User: A leucine on a helix near the target's N-terminus stands out in a site rich in charged residues. The target is a minor capsid protein from Eubacteriales, and its partner is an 82-residue minibinder.

Target: MKPIPKELLLHTATLQTVTQDAWQSDTITNTVTLTKIRVEPSAKLVSDKQGRQITLSAALLYDCRSSRPKGVQFSQGQRILFDGKQYTIELIEPMYDGRRLHHYELGLTTWQE

Starting binder: SQSPAARRRMRRVGLRLARRILRSLDPDDIPLAFAVLKIADRSQGRQDRVDAADRVQRSGDPALQMAFLRRARRAVARELRQ

Predicted starting complex, target first:
């Protein structure tokens, strides 16, 4: 099983786990620096479980062998900070090599405050 | 950003990496091959090609995936000659 080539994994981003309090104010409960990843613009329409259309604006590639930190867990609603922009993780696609996880592709939307 | 020459250089780097991965077409490398191919197509602004690759990848059918990747190999080789 070969990882995504290192020449394509040159980006760094910040992953934040966010919760809302009763006043709908965001509280960051965890922050992780992702390294050896790739973030690319990607325009794609998807529907959520309520049937609402969501426009994805970026894709983040996390290679399970090369990207750091190891053991990171992705959840819908986490925030990605990259290149001065804020994103929300809307879609988490694990990509398997047979039965072994190879990489994640995360579908991101631009976060609006 | 980058100049048009720099963007062409980065596009060709992606295409050369895709050609390398697609040369063997090892079924154990299917997720790698799709990842590199989609990276190359995104860098060219070809979302239509990314969407086509996504549909084939999501089919979960190794025979369809391999057939698509064989065609992609020829297309990548053709683009590198330009």
């Amino acid at each position: 099983m070969k990882p995504i080539p290192k020449e394509l994994l040159l980006h760094t981003a910040t992953l934040q786990t966010v919760t809302q309090d009763a006043w709908q104010s965001d509280t960051i409960t965890n922050t992780v620096t992702l390294t050896k990843i790739r973030v690319e613009p990607s325009a794609k329409l998807v529907s959520d479980k309520q049937g609402r259309q969501i426009t994805l604006s970026a894709a983040l590639l996390y290679d399970c062998r090369s990207s750091r930190p190891k053991g990171v867990q992705f959840s819908q609603g986490q925030r990605i900070l990259f290149d001065g922009k804020q994103y929300t993780i809307e879609l988490i696609e694990p990509m398997y090599d047979g039965r072994r996880l190879h990489h994640y592709e995360l579908g991101l939307t631009t976060w609006q405050e | 950003s980058q100049s048009p020459a720099a963007r062409r250089r980065m596009r060709r780097v992606g295409l050369r990496l895709a050609r390398r991965i697609l040369r063997s077409l090892d079924p154990d490398d299917i997720p790698l091959a799709f990842a590199v191919l989609k990276i190359a197509d995104r860098s060219q602004g070809r979302q239509d090609r990314v969407d086509a690759a996504d549909r084939v990848q999501r089919s979960g059918d190794p025979a369809l995936q391999m057939a698509f990747l064989r065609r992609a190999r020829r297309a990548v080789a053709r683009e590198l000659r330009q």

Reply: That leucine is the target's L8, which meets the binder's first and second helices. All structures and outcomes here are computed, not measured.

User: The binder's L32 touches target K2, I4 and H102, and its Q57 touches target M95. What about L to M at position 32 with Q to K at position 57?

Reply: The pair is predicted to be neutral and is not kept. M32 trades target I4 and H102 for P3 and P5, perhaps an even exchange, while K57 stays against target M95.

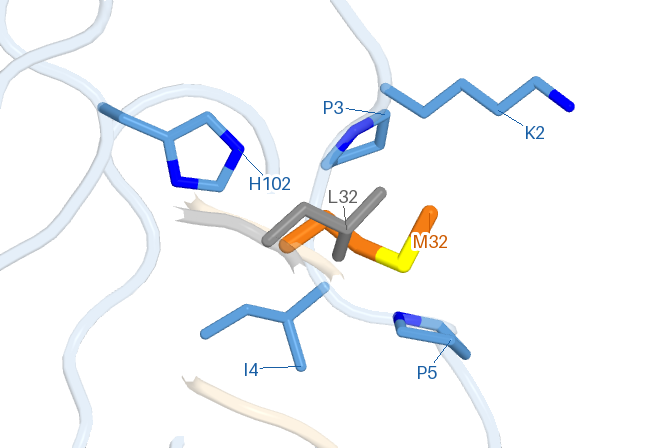
L to M at position 32, with the old side chain gray, the new one orange, and target K2, P3, I4, P5 and H102 blue. Each close-up shows one of several predicted models, with close polar atoms joined by dashes; only those that persist from model to model count as bonds in the text.

User: And L to K at position 32, plus D to T at position 29, whose aspartate forms a salt bridge with target K2?

Reply: Predicted affinity is lower. The mutant cannot be placed reliably, but removing an acid and adding a lysine near target K2 may turn attraction into repulsion.

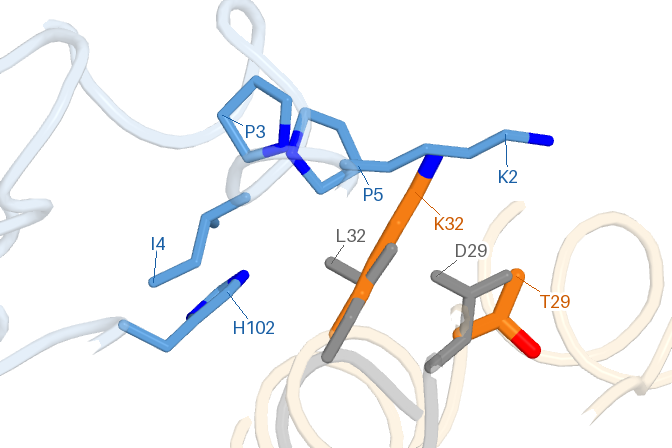
L to K at position 32 and D to T at position 29, near target K2 and I4.

User: Binder V13 has no steady contact, and Q47 hydrogen-bonds to the backbone of target A43. What of V to I at position 13 with Q to H at position 47?

Reply: This mutant is predicted to bind more tightly and becomes the best design so far. Neither new residue touches the target consistently, so the contacts leave the gain unexplained.

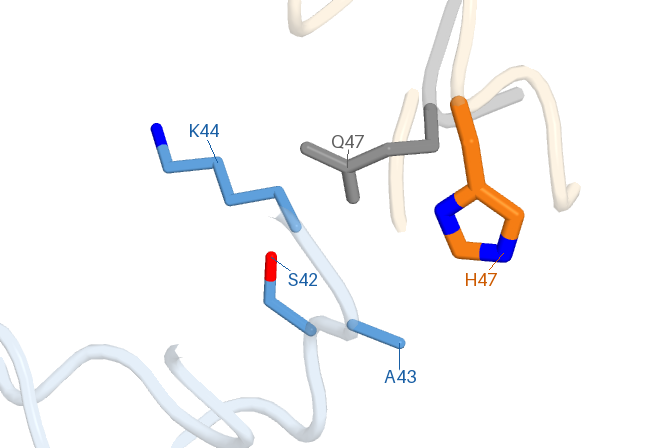
Q to H at position 47, beside target S42, A43 and K44.

User: In the binder's second helix, P31 rests on target Y96, D97 and H102. What does P to V at position 31 do?

Reply: The modelled interaction gets much stronger, and the swap is kept. Valine holds those contacts and adds target M95. It probably fills this patch better, and it restores a backbone NH that may steady the helix.

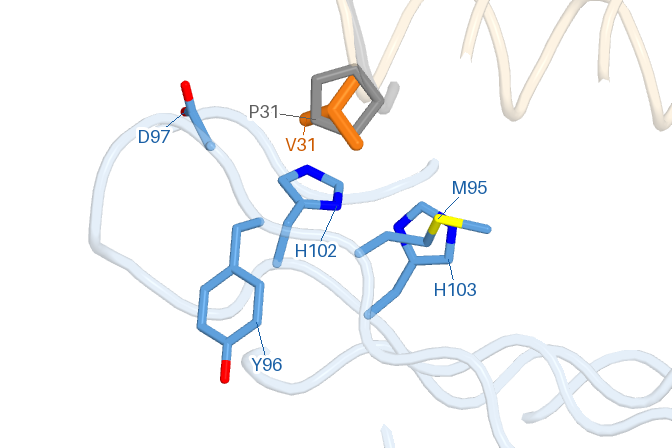
P to V at position 31, against target M95, Y96, D97 and H102.

User: How about A to I at position 40, which lacks steady contact, and R to K at position 58, whose arginine pairs with target E93 near K44?

Reply: Predicted affinity is higher, so both carry forward. K58 keeps the same charged neighbours, while binder M10 now reaches target L8 and R38. A subtle repositioning may help, though neither swap can be credited alone.

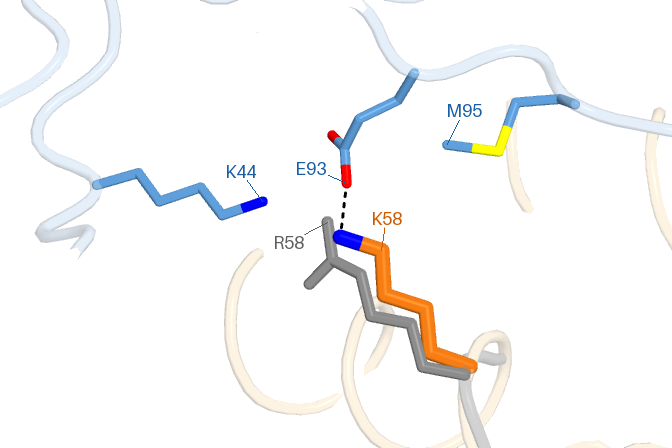
R to K at position 58, with target K44, E93 and M95.

User: Binder R20 grazes target P5, and R42 forms salt bridges with target E40 and E105. What about R to E at position 20 with R to L at position 42?

Reply: Predicted affinity hardly moves, and the best design so far stands. E20 has no stable contact. L42 loses the bridges but lies against target E40, and new hydrogen bonds from its backbone and binder H47 to target S42 may compensate.

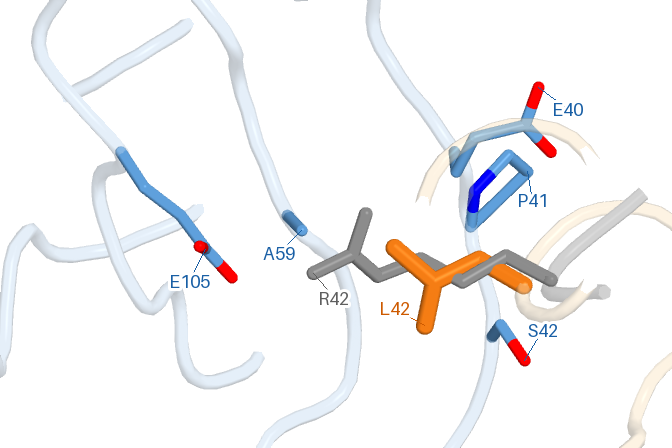
R to L at position 42, near target E40, S42 and E105.

User: Suppose R to V at position 20 accompanies D to S at position 29, the partner of target K2?

Reply: These swaps are predicted to be neutral, and neither is retained. Both new residues lack lasting contact, suggesting that the bridge to target K2 is dispensable.

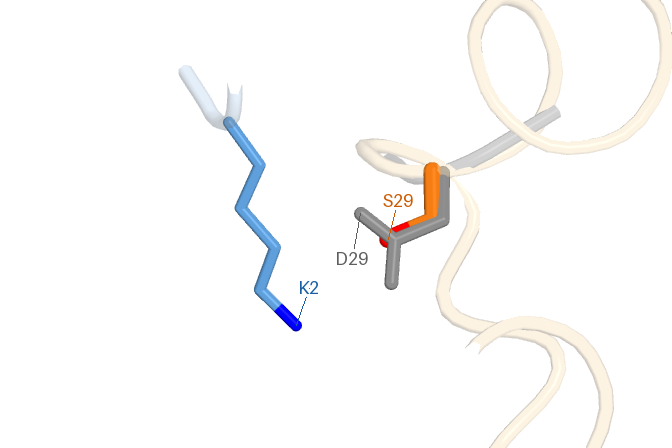
D to S at position 29, beside target K2.

User: L17, in the binder's first helix, sits against target P5, E7 and L8. What follows from L to M at position 17?

Reply: The mutant is predicted to bind more weakly. Methionine touches the same residues, so the cause is unclear; its more flexible chain may cost more to hold in place.

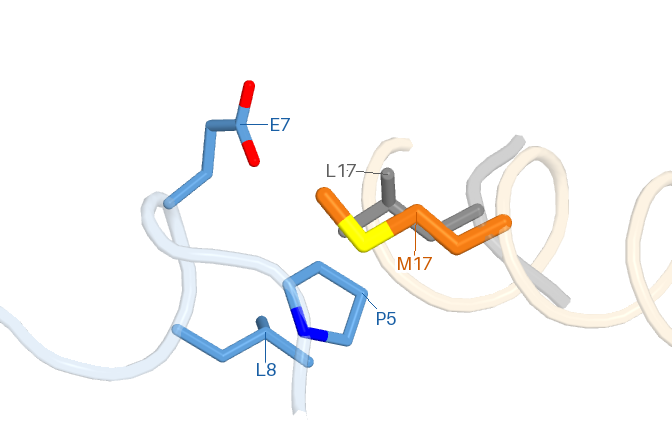
L to M at position 17, against target P5, E7 and L8.

User: What about L to K at position 17, on that patch, with R to H at position 42, facing target E40 and E105?

Reply: The modelled interaction gets weaker. K17 leaves the patch, and H42 loses the salt bridges while gaining a hydrogen bond to target S42. Since an earlier mutant tolerates losing those bridges, lost nonpolar packing at position 17 is the likelier cause.

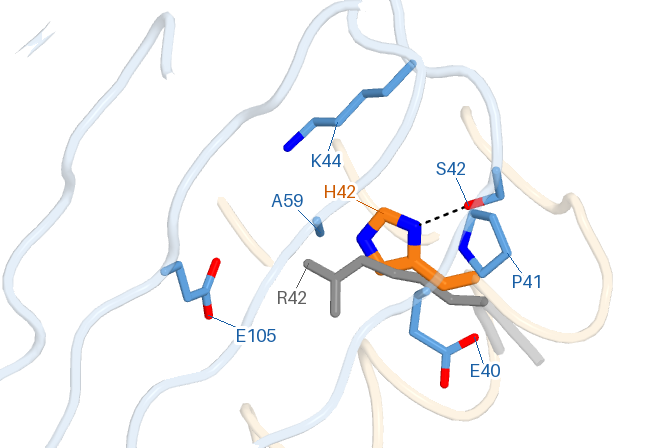
R to H at position 42, near target E40, S42, A59 and E105.

User: Binder I13 brushes target E7 and L8, and A35 meets target I4. How do I to N at position 13 and A to S at position 35 fare?

Reply: Predicted affinity is far lower. N13 has no steady contact, S35 only skims target I4 and H103, and binder M10 loses its packing. Polar groups probably suit these greasy surfaces poorly, though the two effects cannot be separated.

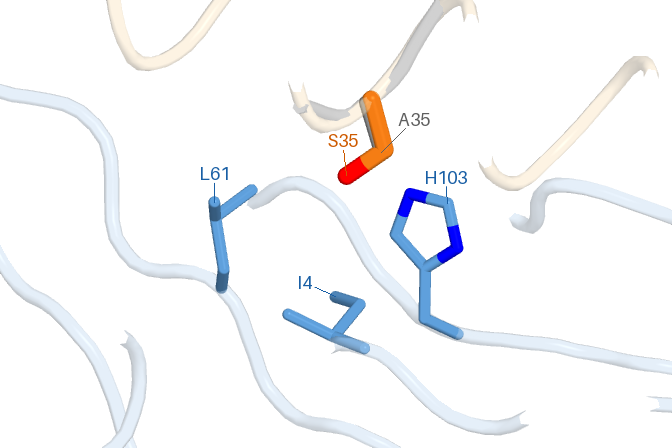
A to S at position 35, with target I4, L61 and H103.

User: And I to W at position 13 with V to W at position 36, whose valine lies on target P5 and L8?

Reply: Together they are predicted to be strongly deleterious. W13 reaches target E7 and W36 keeps valine's partners, but binder M10, L17 and A35 lose contacts. The large rings may prop the surfaces apart.

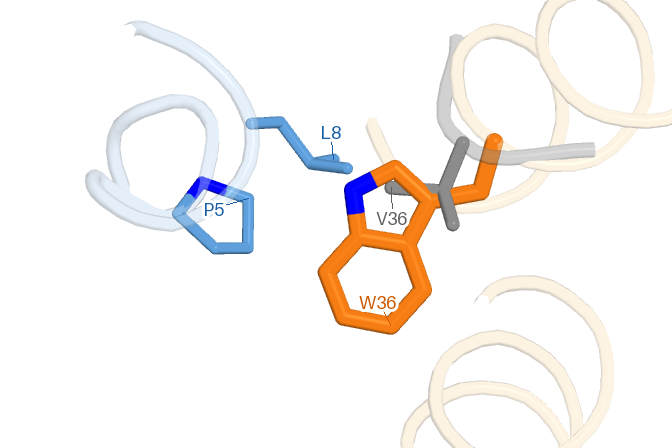
V to W at position 36, against target P5 and L8.

User: Binder D28 lies near a like charge, target D97. What if D to K at position 28 joins L to M at position 17, over target P5, E7 and L8?

Reply: Weaker binding is predicted. K28 scarcely reaches target D97, M17 keeps leucine's partners, and binder V36 loses target L8. Methionine alone is also unfavorable, and the charge reversal apparently fails to rescue it.

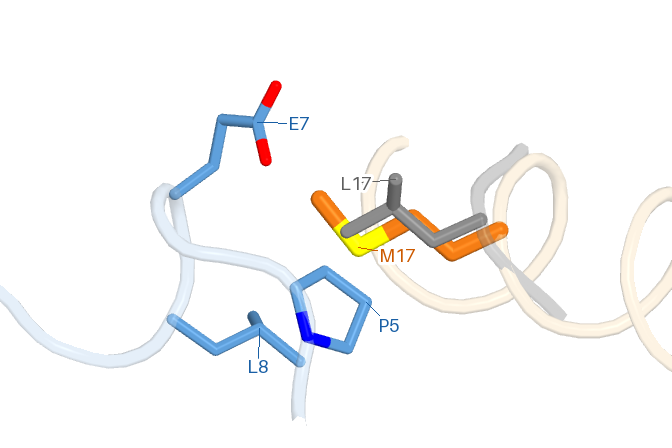
L to M at position 17, with target P5, E7 and L8.

User: Binder R20 sits at the edge of target P5, and L32 now touches target K2 and I4. What of R to F at position 20 with L to Y at position 32?

Reply: This mutant is predicted to bind much more weakly. Both rings meet target K2, Y32 trades target I4 for P5, and binder L17 loses target P5 and E7. Added bulk from either swap may displace the first helix.

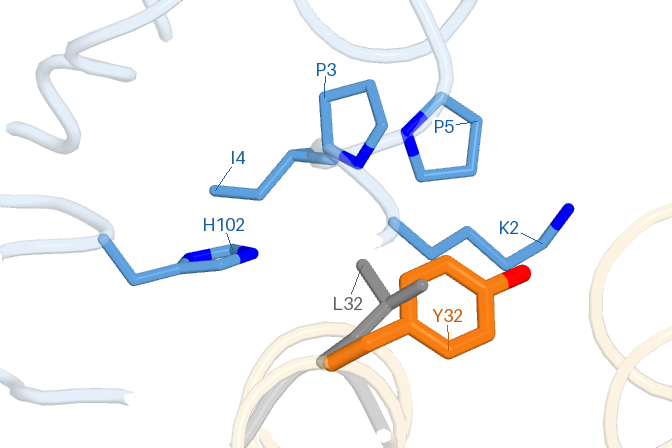
L to Y at position 32, near target K2, I4 and P5.

User: How does L to F at position 17 do, where leucine covers target P5, E7 and L8?

Reply: The modelled interaction is about as strong, so leucine stays. F17 holds target P5 and E7 but not L8. Its rigid nonpolar ring may replace leucine better than a flexible chain does.

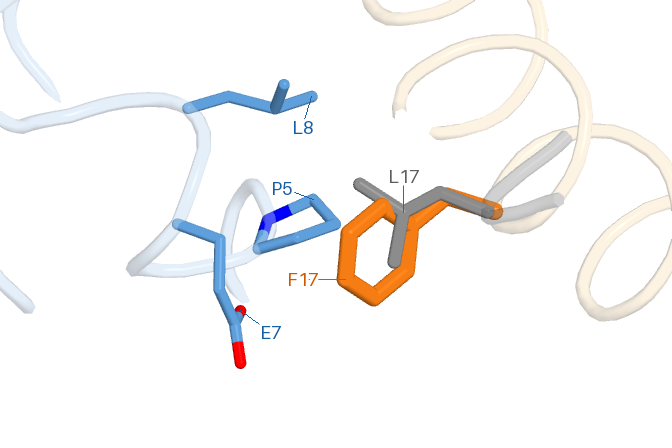
L to F at position 17, beside target P5, E7 and L8.

User: Binder I39 nestles among target L8, R38 and L61. What happens with I to K at position 39?

Reply: Predicted affinity falls sharply, and no reliable bound arrangement emerges. Lysine would probably bury a charge between leucines, next to the target's positive R38.

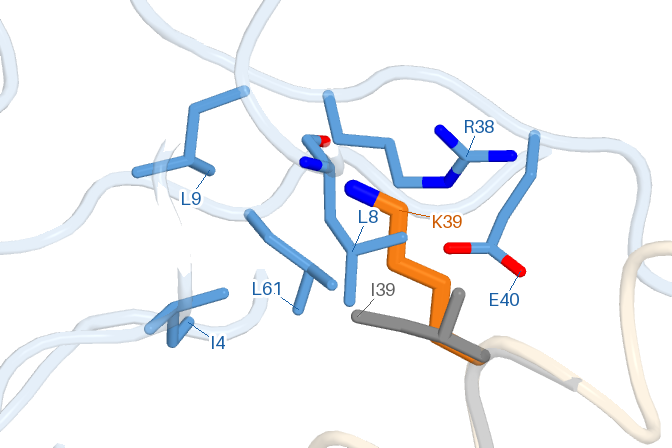
I to K at position 39, overlaid on the earlier design's pose, with target L8, R38, E40 and L61.

User: Binder D51 grazes target K44, and D54 forms a salt bridge with it. What about D to W at position 51 and D to E at position 54?

Reply: The pair is predicted to be neutral and is left out. W51 lies against target A43 and K44, while E54 keeps the bridge but remains near target E93 and E105. Extra packing here seems to add little.

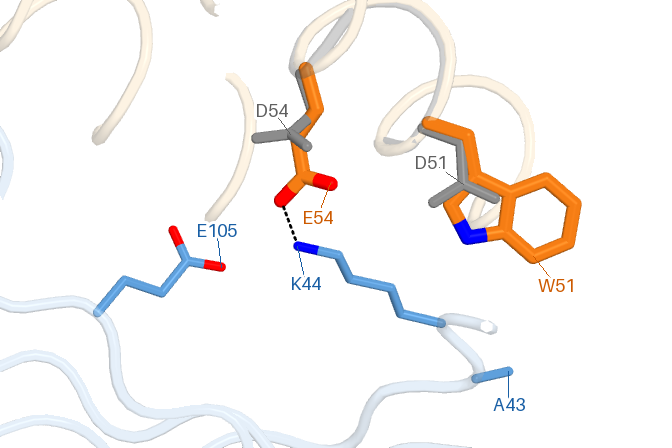
D to W at position 51 and D to E at position 54, near target A43, K44 and E105.

User: Which design is best overall?

Reply: It carries I13, V31, I40, H47 and K58, and is predicted to bind far more tightly than the start, with a confidently modelled interface.

Final binder: SQSPAARRRMRRIGLRLARRILRSLDPDDIVLAFAVLKIIDRSQGRHDRVDAADRVQKSGDPALQMAFLRRARRAVARELRQ

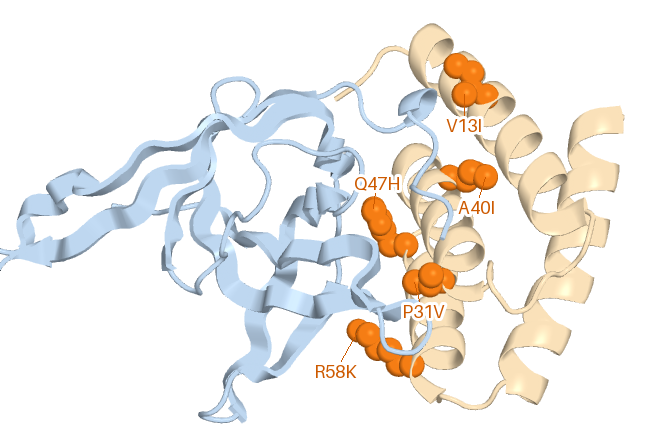
The final complex, with the target pale blue, the binder pale orange and the changed side chains as orange spheres.

User: What does this target want from a binder?

Reply: The predictions favor compact nonpolar side chains along the binder's second helix: V31 on target M95, Y96 and H102, L32 and A35 on target I4, V36 on target P5 and L8, and I39 among target L8, R38 and L61. Single swaps support positions 31 and 39 most directly. Position 17 suits leucine or phenylalanine over methionine.

Around this core, binder K38, R42, D54 and K58 pair with opposite charges on the target, although the bridges from positions 29 and 42 appear replaceable. The predictions disfavor lysine in the core and, judging from paired swaps, polar residues at positions 13 and 35, tryptophans at 13 and 36, and aromatic rings at 20 and 32.